# Side-chain changes in a minibinder for a DUF1828 protein

The starting design was an 82-residue helical minibinder, modelled against a DUF1828 domain-containing protein from Lactobacillaceae.

Target sequence: MTKQVAATIINMDTTGTSFLVQQQKNQYRFYHLTVLTGQSPLASVLSELRNGVGVDVDQLRLYDSVTAEVDGEKIALFVFNHLQVDDEVRQSFANSGLNFVSASQLHGLFTSVKVDTTPAFEKLSK

Starting design: SNMTPVDYLLLRIFIKALEEEKDEDIIRRLARNWFEGEPREYLEDAKSYLQDLLEENPGDEDLVRVVNLIIEVIDEMIEEQN

Folding the sequences together gives this model.
Amino acid sequence: MTKQVAATIINMDTTGTSFLVQQQKNQYRFYHLTVLTGQSPLASVLSELRNGVGVDVDQLRLYDSVTAEVDGEKIALFVFNHLQVDDEVRQSFANSGLNFVSASQLHGLFTSVKVDTTPAFEKLSK
Amino acid sequence: SNMTPVDYLLLRIFIKALEEEKDEDIIRRLARNWFEGEPREYLEDAKSYLQDLLEENPGDEDLVRVVNLIIEVIDEMIEEQN
Repeated sequence: MTKQVAATIINMDTTGTSFLVQQQKNQYRFYHLTVLTGQSPLASVLSELRNGVGVDVDQLRLYDSVTAEVDGEKIALFVFNHLQVDDEVRQSFANSGLNFVSASQLHGLFTSVKVDTTPAFEKLSK
Repeated sequence: SNMTPVDYLLLRIFIKALEEEKDEDIIRRLARNWFEGEPREYLEDAKSYLQDLLEENPGDEDLVRVVNLIIEVIDEMIEEQN
């Protein structure tokens, strides 16, 4: 069975807050990818961002991970920040079907994702 | 309510990202941008969730600071709708 992992990047600037999402058929979902045999889920995410998308992963800071439920399966979602998002970076993501979309535009446009609604802070206990 | 499960997840990520920001005016502006255009029911759902976070994390100083600022913004936005 192929394991899956998801990732997003939060981008905050003076105009607002946006998230890296995958767009398919007028819907959004977090970036999903296959965990490679012999790699951790995090290593698979970083490898795909660097080698598949072509972004400088050394900028990234992992500041959160949560569990999401997609189609009855629990997968890890890794949340990064600190990427400098310029036109070149946007084009690299766009070539892979990924875009930064404002939070206000994401409401109601995600594919069916069941998320653990227990306050996430319990999973982030120090 | 108007908030969905994904909305709560996104809000929690937003809060965590704001914990790094020391400029409270920036936090308030980003919070206002986050909720701009949302109906009262959405704002009330968000506030209830934020109050739960405070109750469950009273010693998390960075979280408490950010969440209190966001609640202030929500209260202002709800009042503007009256």

The binder's first helix did most of the contacting, laying V6, L9, L10, I13 and F14 across a largely hydrophobic surface that included target M12, F19, F30 and F110. The second helix set W34 beside target T17, F19 and A103, while binder E20, E38 and Y42 supplied hydrogen bonds. Every structure and binding effect described here was computed, not measured.

## 1. W34Y

Tyrosine replaced binder W34, whose ring lay against target T17, F19 and A103. The result was a predicted gain, and this variant became the parent sequence. Y34 kept the same neighbors. Elsewhere, binder L10 shifted from target L106 to A103 and binder E20 formed a salt bridge with target R61, although hydrogen bonds to target H107 were lost. The smaller ring may have let the helices settle more comfortably.

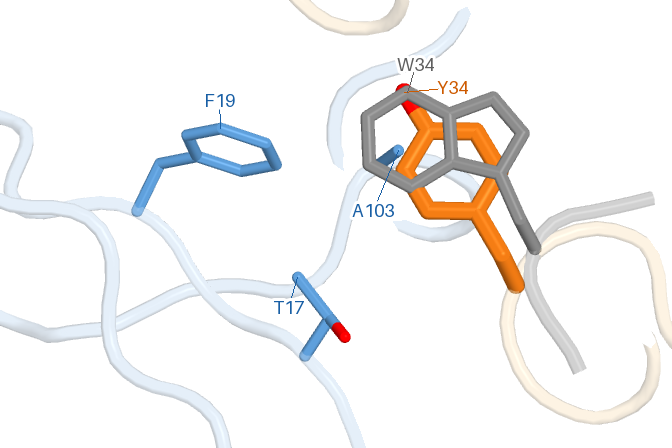
W34Y beside target T17, F19 and A103, with the old side chain gray, the new one orange and target residues blue. Throughout, dashed lines are the polar contacts of just the one model drawn; the text goes by what most predictions agree on, which may be fewer bonds.

## 2. P5A and F14Y

Binder P5 only grazed target V113, whereas F14 rested on target I10, M12 and T17. Changing both ranked far lower, and no reliable bound structure emerged. A hydroxyl may be hard to bury at position 14, but the two changes cannot be separated.

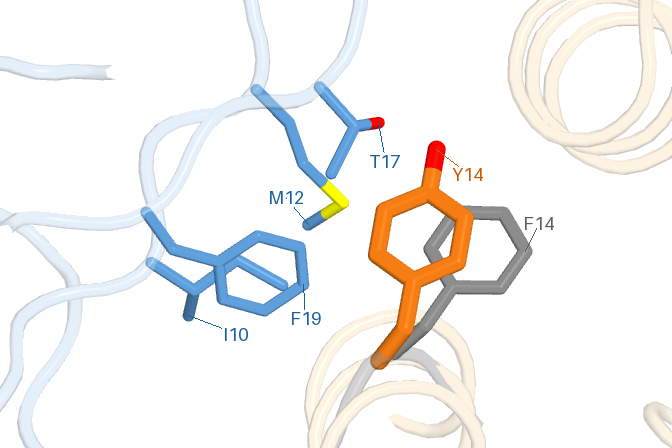
F14Y overlaid on the parent's pose, with target I10, M12, T17 and F19.

## 3. V6T

Binder V6, touching target F110 and V113, became the similarly shaped but polar threonine. The variant was inferior by the score. T6 still met target F110 but no longer V113, suggesting that trading a methyl for a hydroxyl cost useful hydrophobic contact.

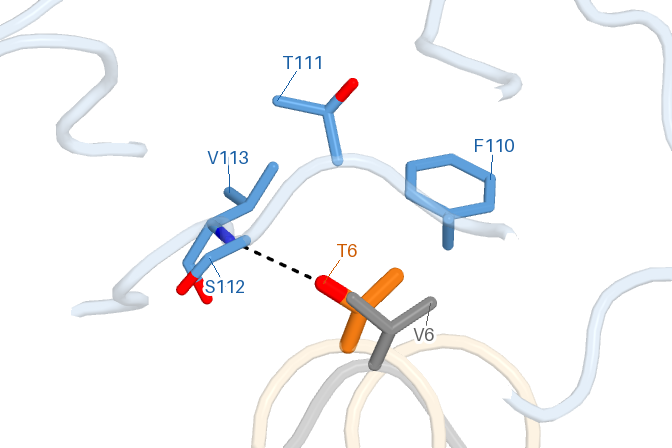
V6T with target F110, T111, S112 and V113.

## 4. Y34V

Valine took the place of binder Y34 against target T17, F19 and A103. A large predicted loss followed, with no dependable placement of the binder. Valine is probably too short to cover the surface that the ring had spanned.

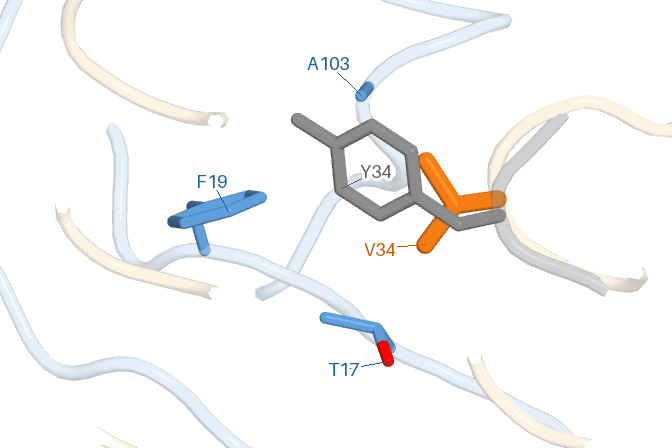
Y34V overlaid on the parent's pose, with target T17, F19 and A103.

## 5. V6N and Y34W

Binder V6, beside target F110 and V113, became asparagine, and Y34, on target T17, F19 and A103, reverted to tryptophan. The pair ranked far below the parent sequence. W34 kept the ring's contacts, but N6 lost target V113. Tryptophan had already ranked below tyrosine, and a polar amide at position 6 probably added to the cost.

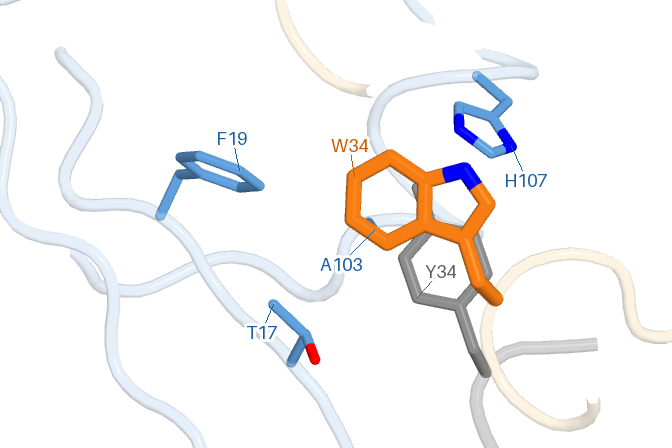
Y34W with target T17, F19, A103 and H107.

## 6. F14N

Asparagine replaced binder F14, which covered target I10, M12 and T17. This was far inferior by the score, and the complex could not be modelled with confidence. A small polar side chain likely leaves that mostly greasy patch unfilled.

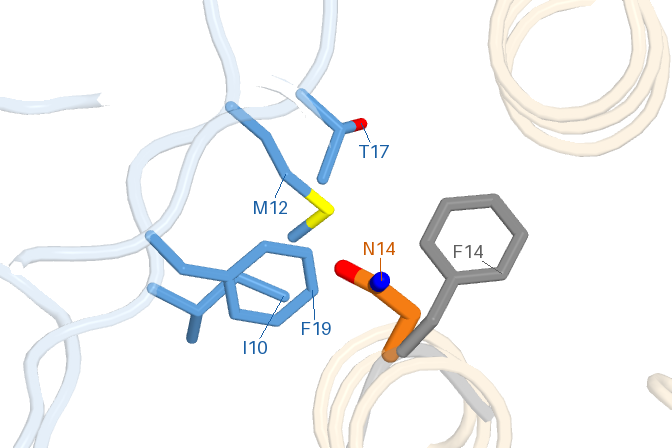
F14N overlaid on the parent's pose, with target I10, M12, T17 and F19.

## 7. E20Y and E38H

Binder E20 had a salt bridge to target R61 and a hydrogen bond to H82, while binder E38 merely brushed target S104 and H107. Replacing both glutamates brought a large predicted loss and left the binding mode uncertain. Removing the charge opposite target R61 is a plausible cause, though neither change was tested alone.

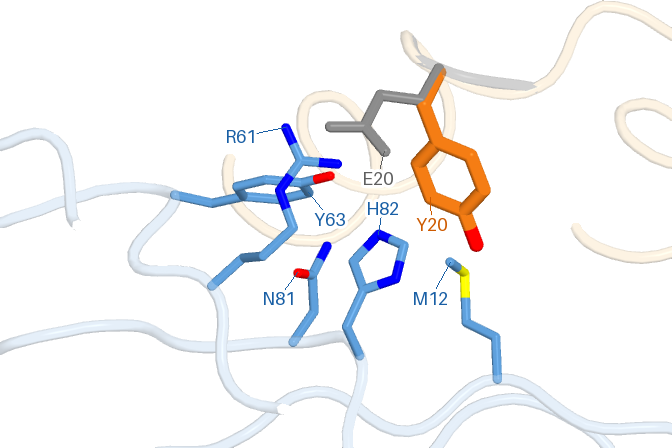
E20Y overlaid on the parent's pose, with target M12, R61, Y63, N81 and H82.

## 8. L9I

Binder L9, nestled among target F30, V66 and V115, became its isomer isoleucine. The variant ranked lower. Of those partners I9 kept only V115, and binder E20 lost its salt bridge. Isoleucine branches closer to the backbone, which probably put its bulk in the wrong place.

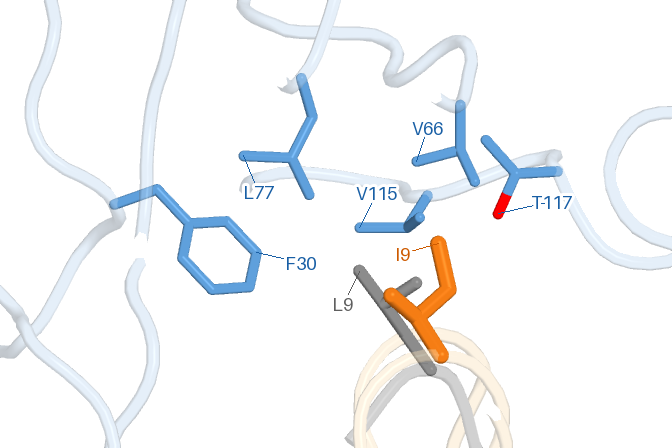
L9I with target F30, V66, L77, V115 and T117.

## 9. N2R and Y34F

Arginine replaced binder N2, at the fringe of target H107, and phenylalanine replaced binder Y34, on target T17, F19 and A103. The predicted loss was large. R2 remained peripheral, while F34 lost target T17 and binder E20 parted from target R61. Tyrosine's hydroxyl may help seat the ring, but the added charge could also be responsible.

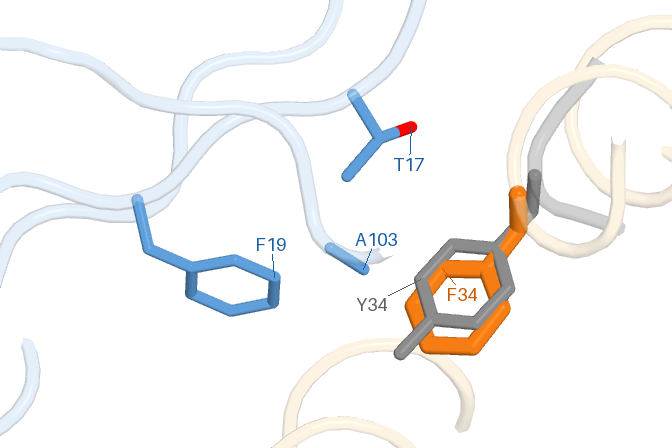
Y34F with target T17, F19 and A103.

## 10. N2H and L18A

Binder N2 skimmed target H107, and binder L18 leaned on target M12. With histidine and alanine there, the ranking was essentially unchanged, and the parent sequence was kept. Both new residues made only glancing contact, but binder L30 now reached target M12, perhaps covering for the missing leucine.

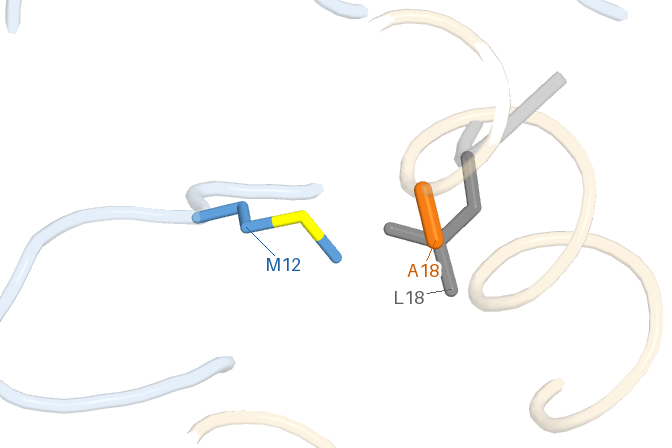
L18A with target M12.

## 11. L10F

Binder L10 sat against target F19, F30 and A103. With phenylalanine in its place, the variant ranked far lower. F10 gave up target A103 and reached L106 and F110, while binder E20 lost its salt bridge. Touching more residues need not mean fitting better: the bulkier ring may have displaced the helix.

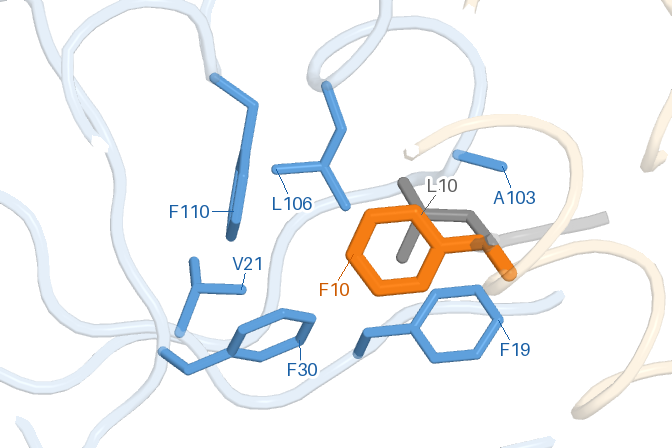
L10F with target F19, V21, F30, A103, L106 and F110.

## 12. Y34L

Leucine replaced binder Y34 at target T17, F19 and A103. The variant was far inferior by the score and yielded no trustworthy pose. Together with the valine result, this suggests that the site needs a broad aromatic face as well as hydrophobicity.

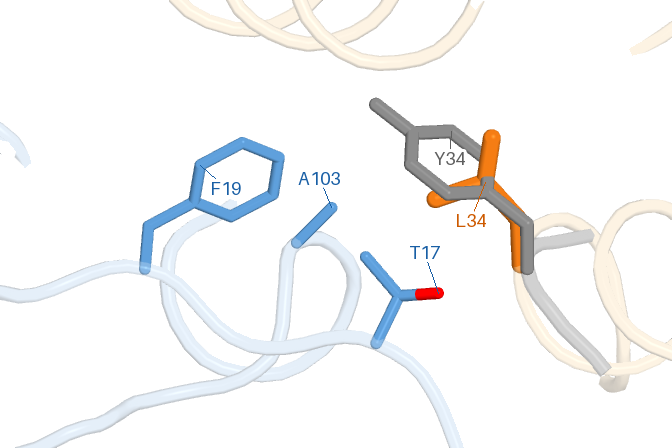
Y34L overlaid on the parent's pose, with target T17, F19 and A103.

## 13. V6D and L10I

Binder V6, on target F110 and V113, became aspartate, and binder L10, on target F19, F30 and A103, became isoleucine. A large predicted loss resulted, without a convincing bound structure. A charge on a hydrophobic patch, altered branching at the center of the interface, or both could explain it.

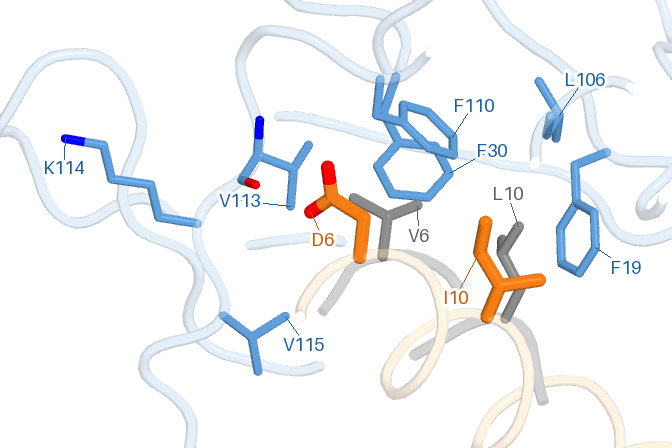
V6D and L10I with target F19, F30, L106, F110, V113, K114 and V115.

## 14. V6T and F14W

Threonine replaced binder V6, beside target F110 and V113, and tryptophan replaced binder F14, on target I10, M12 and T17. This variant was superior by the score and became the parent sequence. W14 let go of target M12, which binder L30 picked up, but kept target I10 and T17 and hydrogen-bonded to the latter. T6 retained target F110 and hydrogen-bonded to the backbone of V113.

Because V6T alone had ranked lower, the gain points to tryptophan, whose ring offers both a wide surface and a hydrogen-bond donor. Whether T6 helped in this setting is unknown.

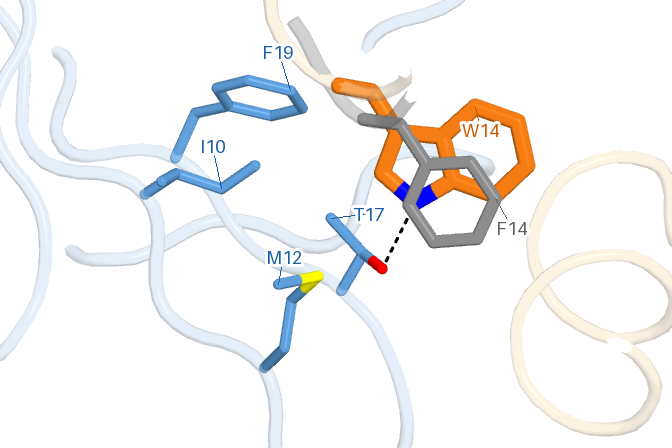
F14W with target I10, M12, T17 and F19.

## 15. A17V

Binder A17, tucked against target I10 and Y63, grew to valine. The change ranked far lower. V17 added contact with target M12, but binder L30 lost it, and a backbone hydrogen bond with target Y63 moved from binder I13 to K16. The helix probably runs too close to the target here for extra bulk.

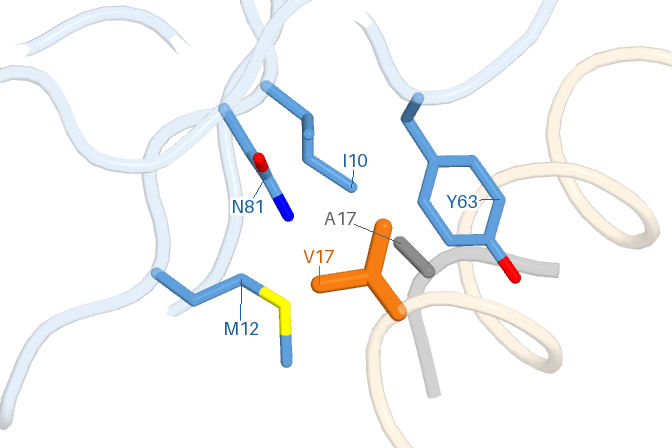
A17V with target I10, M12, Y63 and N81.

## 16. Y34L

In the current parent sequence, binder Y34 contacted target A103 and H107. Substituting leucine again gave a large predicted loss and no well-defined pose. The ring apparently still mattered, even with its neighbors changed.

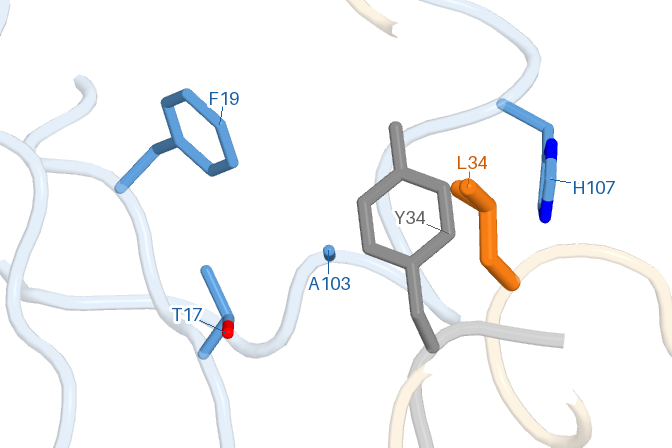
Y34L with target T17, F19, A103 and H107.

## 17. E19Q and P39S

Neither binder E19, in the first helix, nor P39, in a loop, touched the target consistently. Changing them to glutamine and serine was far inferior by the score. The new residues also made no lasting contact, while binder E20 and L30 lost their packing against target H82 and M12, respectively. The contacts do not readily explain so large a drop.

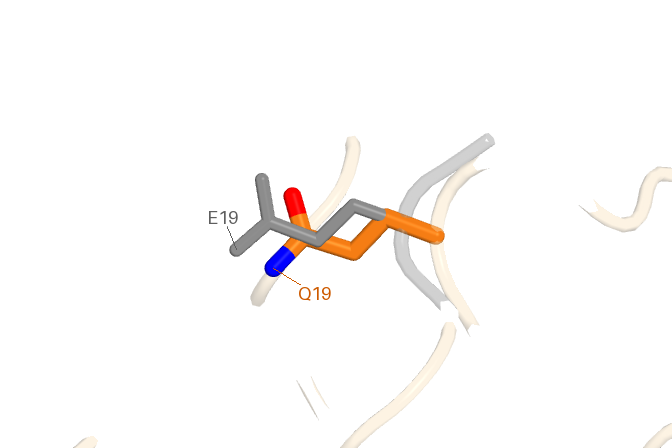
E19Q, with no target residue near enough to be drawn.

## The final design

Variant 14 was the best overall. It carried V6T, F14W and W34Y, ranked far higher than the starting design, and had a confidently predicted interface.

Final sequence: SNMTPTDYLLLRIWIKALEEEKDEDIIRRLARNYFEGEPREYLEDAKSYLQDLLEENPGDEDLVRVVNLIIEVIDEMIEEQN

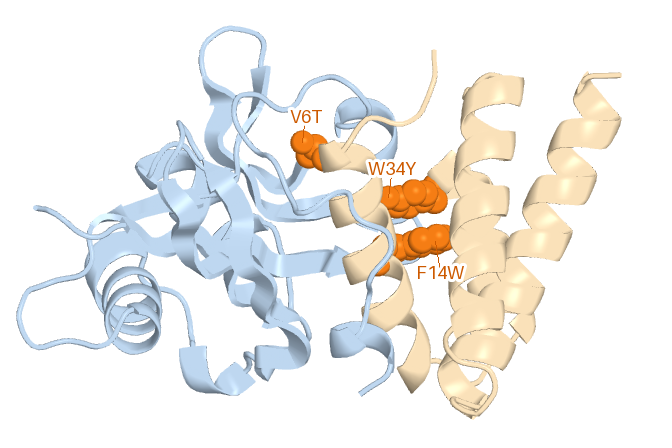
The whole final complex, with the target pale blue, the binder pale orange and side chains that differ from the start as orange spheres.

## What this target wants from a binder

The predictions favor a helix with a closely fitted hydrophobic face. Leucine suits binder positions 9 and 10, over target F19, F30 and V66, and alanine suits the close approach of position 17 to target Y63. Two aromatic binder residues complete the core: tryptophan at 14, hydrogen-bonded to target T17, and tyrosine at 34, beside target A103.

At the edges, the predictions support valine at binder position 6, or threonine when paired with W14. Glutamate at 20, opposite target R61, seems worth keeping, although that evidence comes from a double change. Binder positions 2 and 18 tolerated histidine and alanine together.

The changes to avoid, by these predictions, are aliphatic residues at binder position 34, a small polar residue at 14, extra bulk at 10 or 17, and branching near the backbone at 9. Asparagine or aspartate at 6 is also suspect, and even residues off the interface, such as binder E19 and P39, should not be assumed free to vary.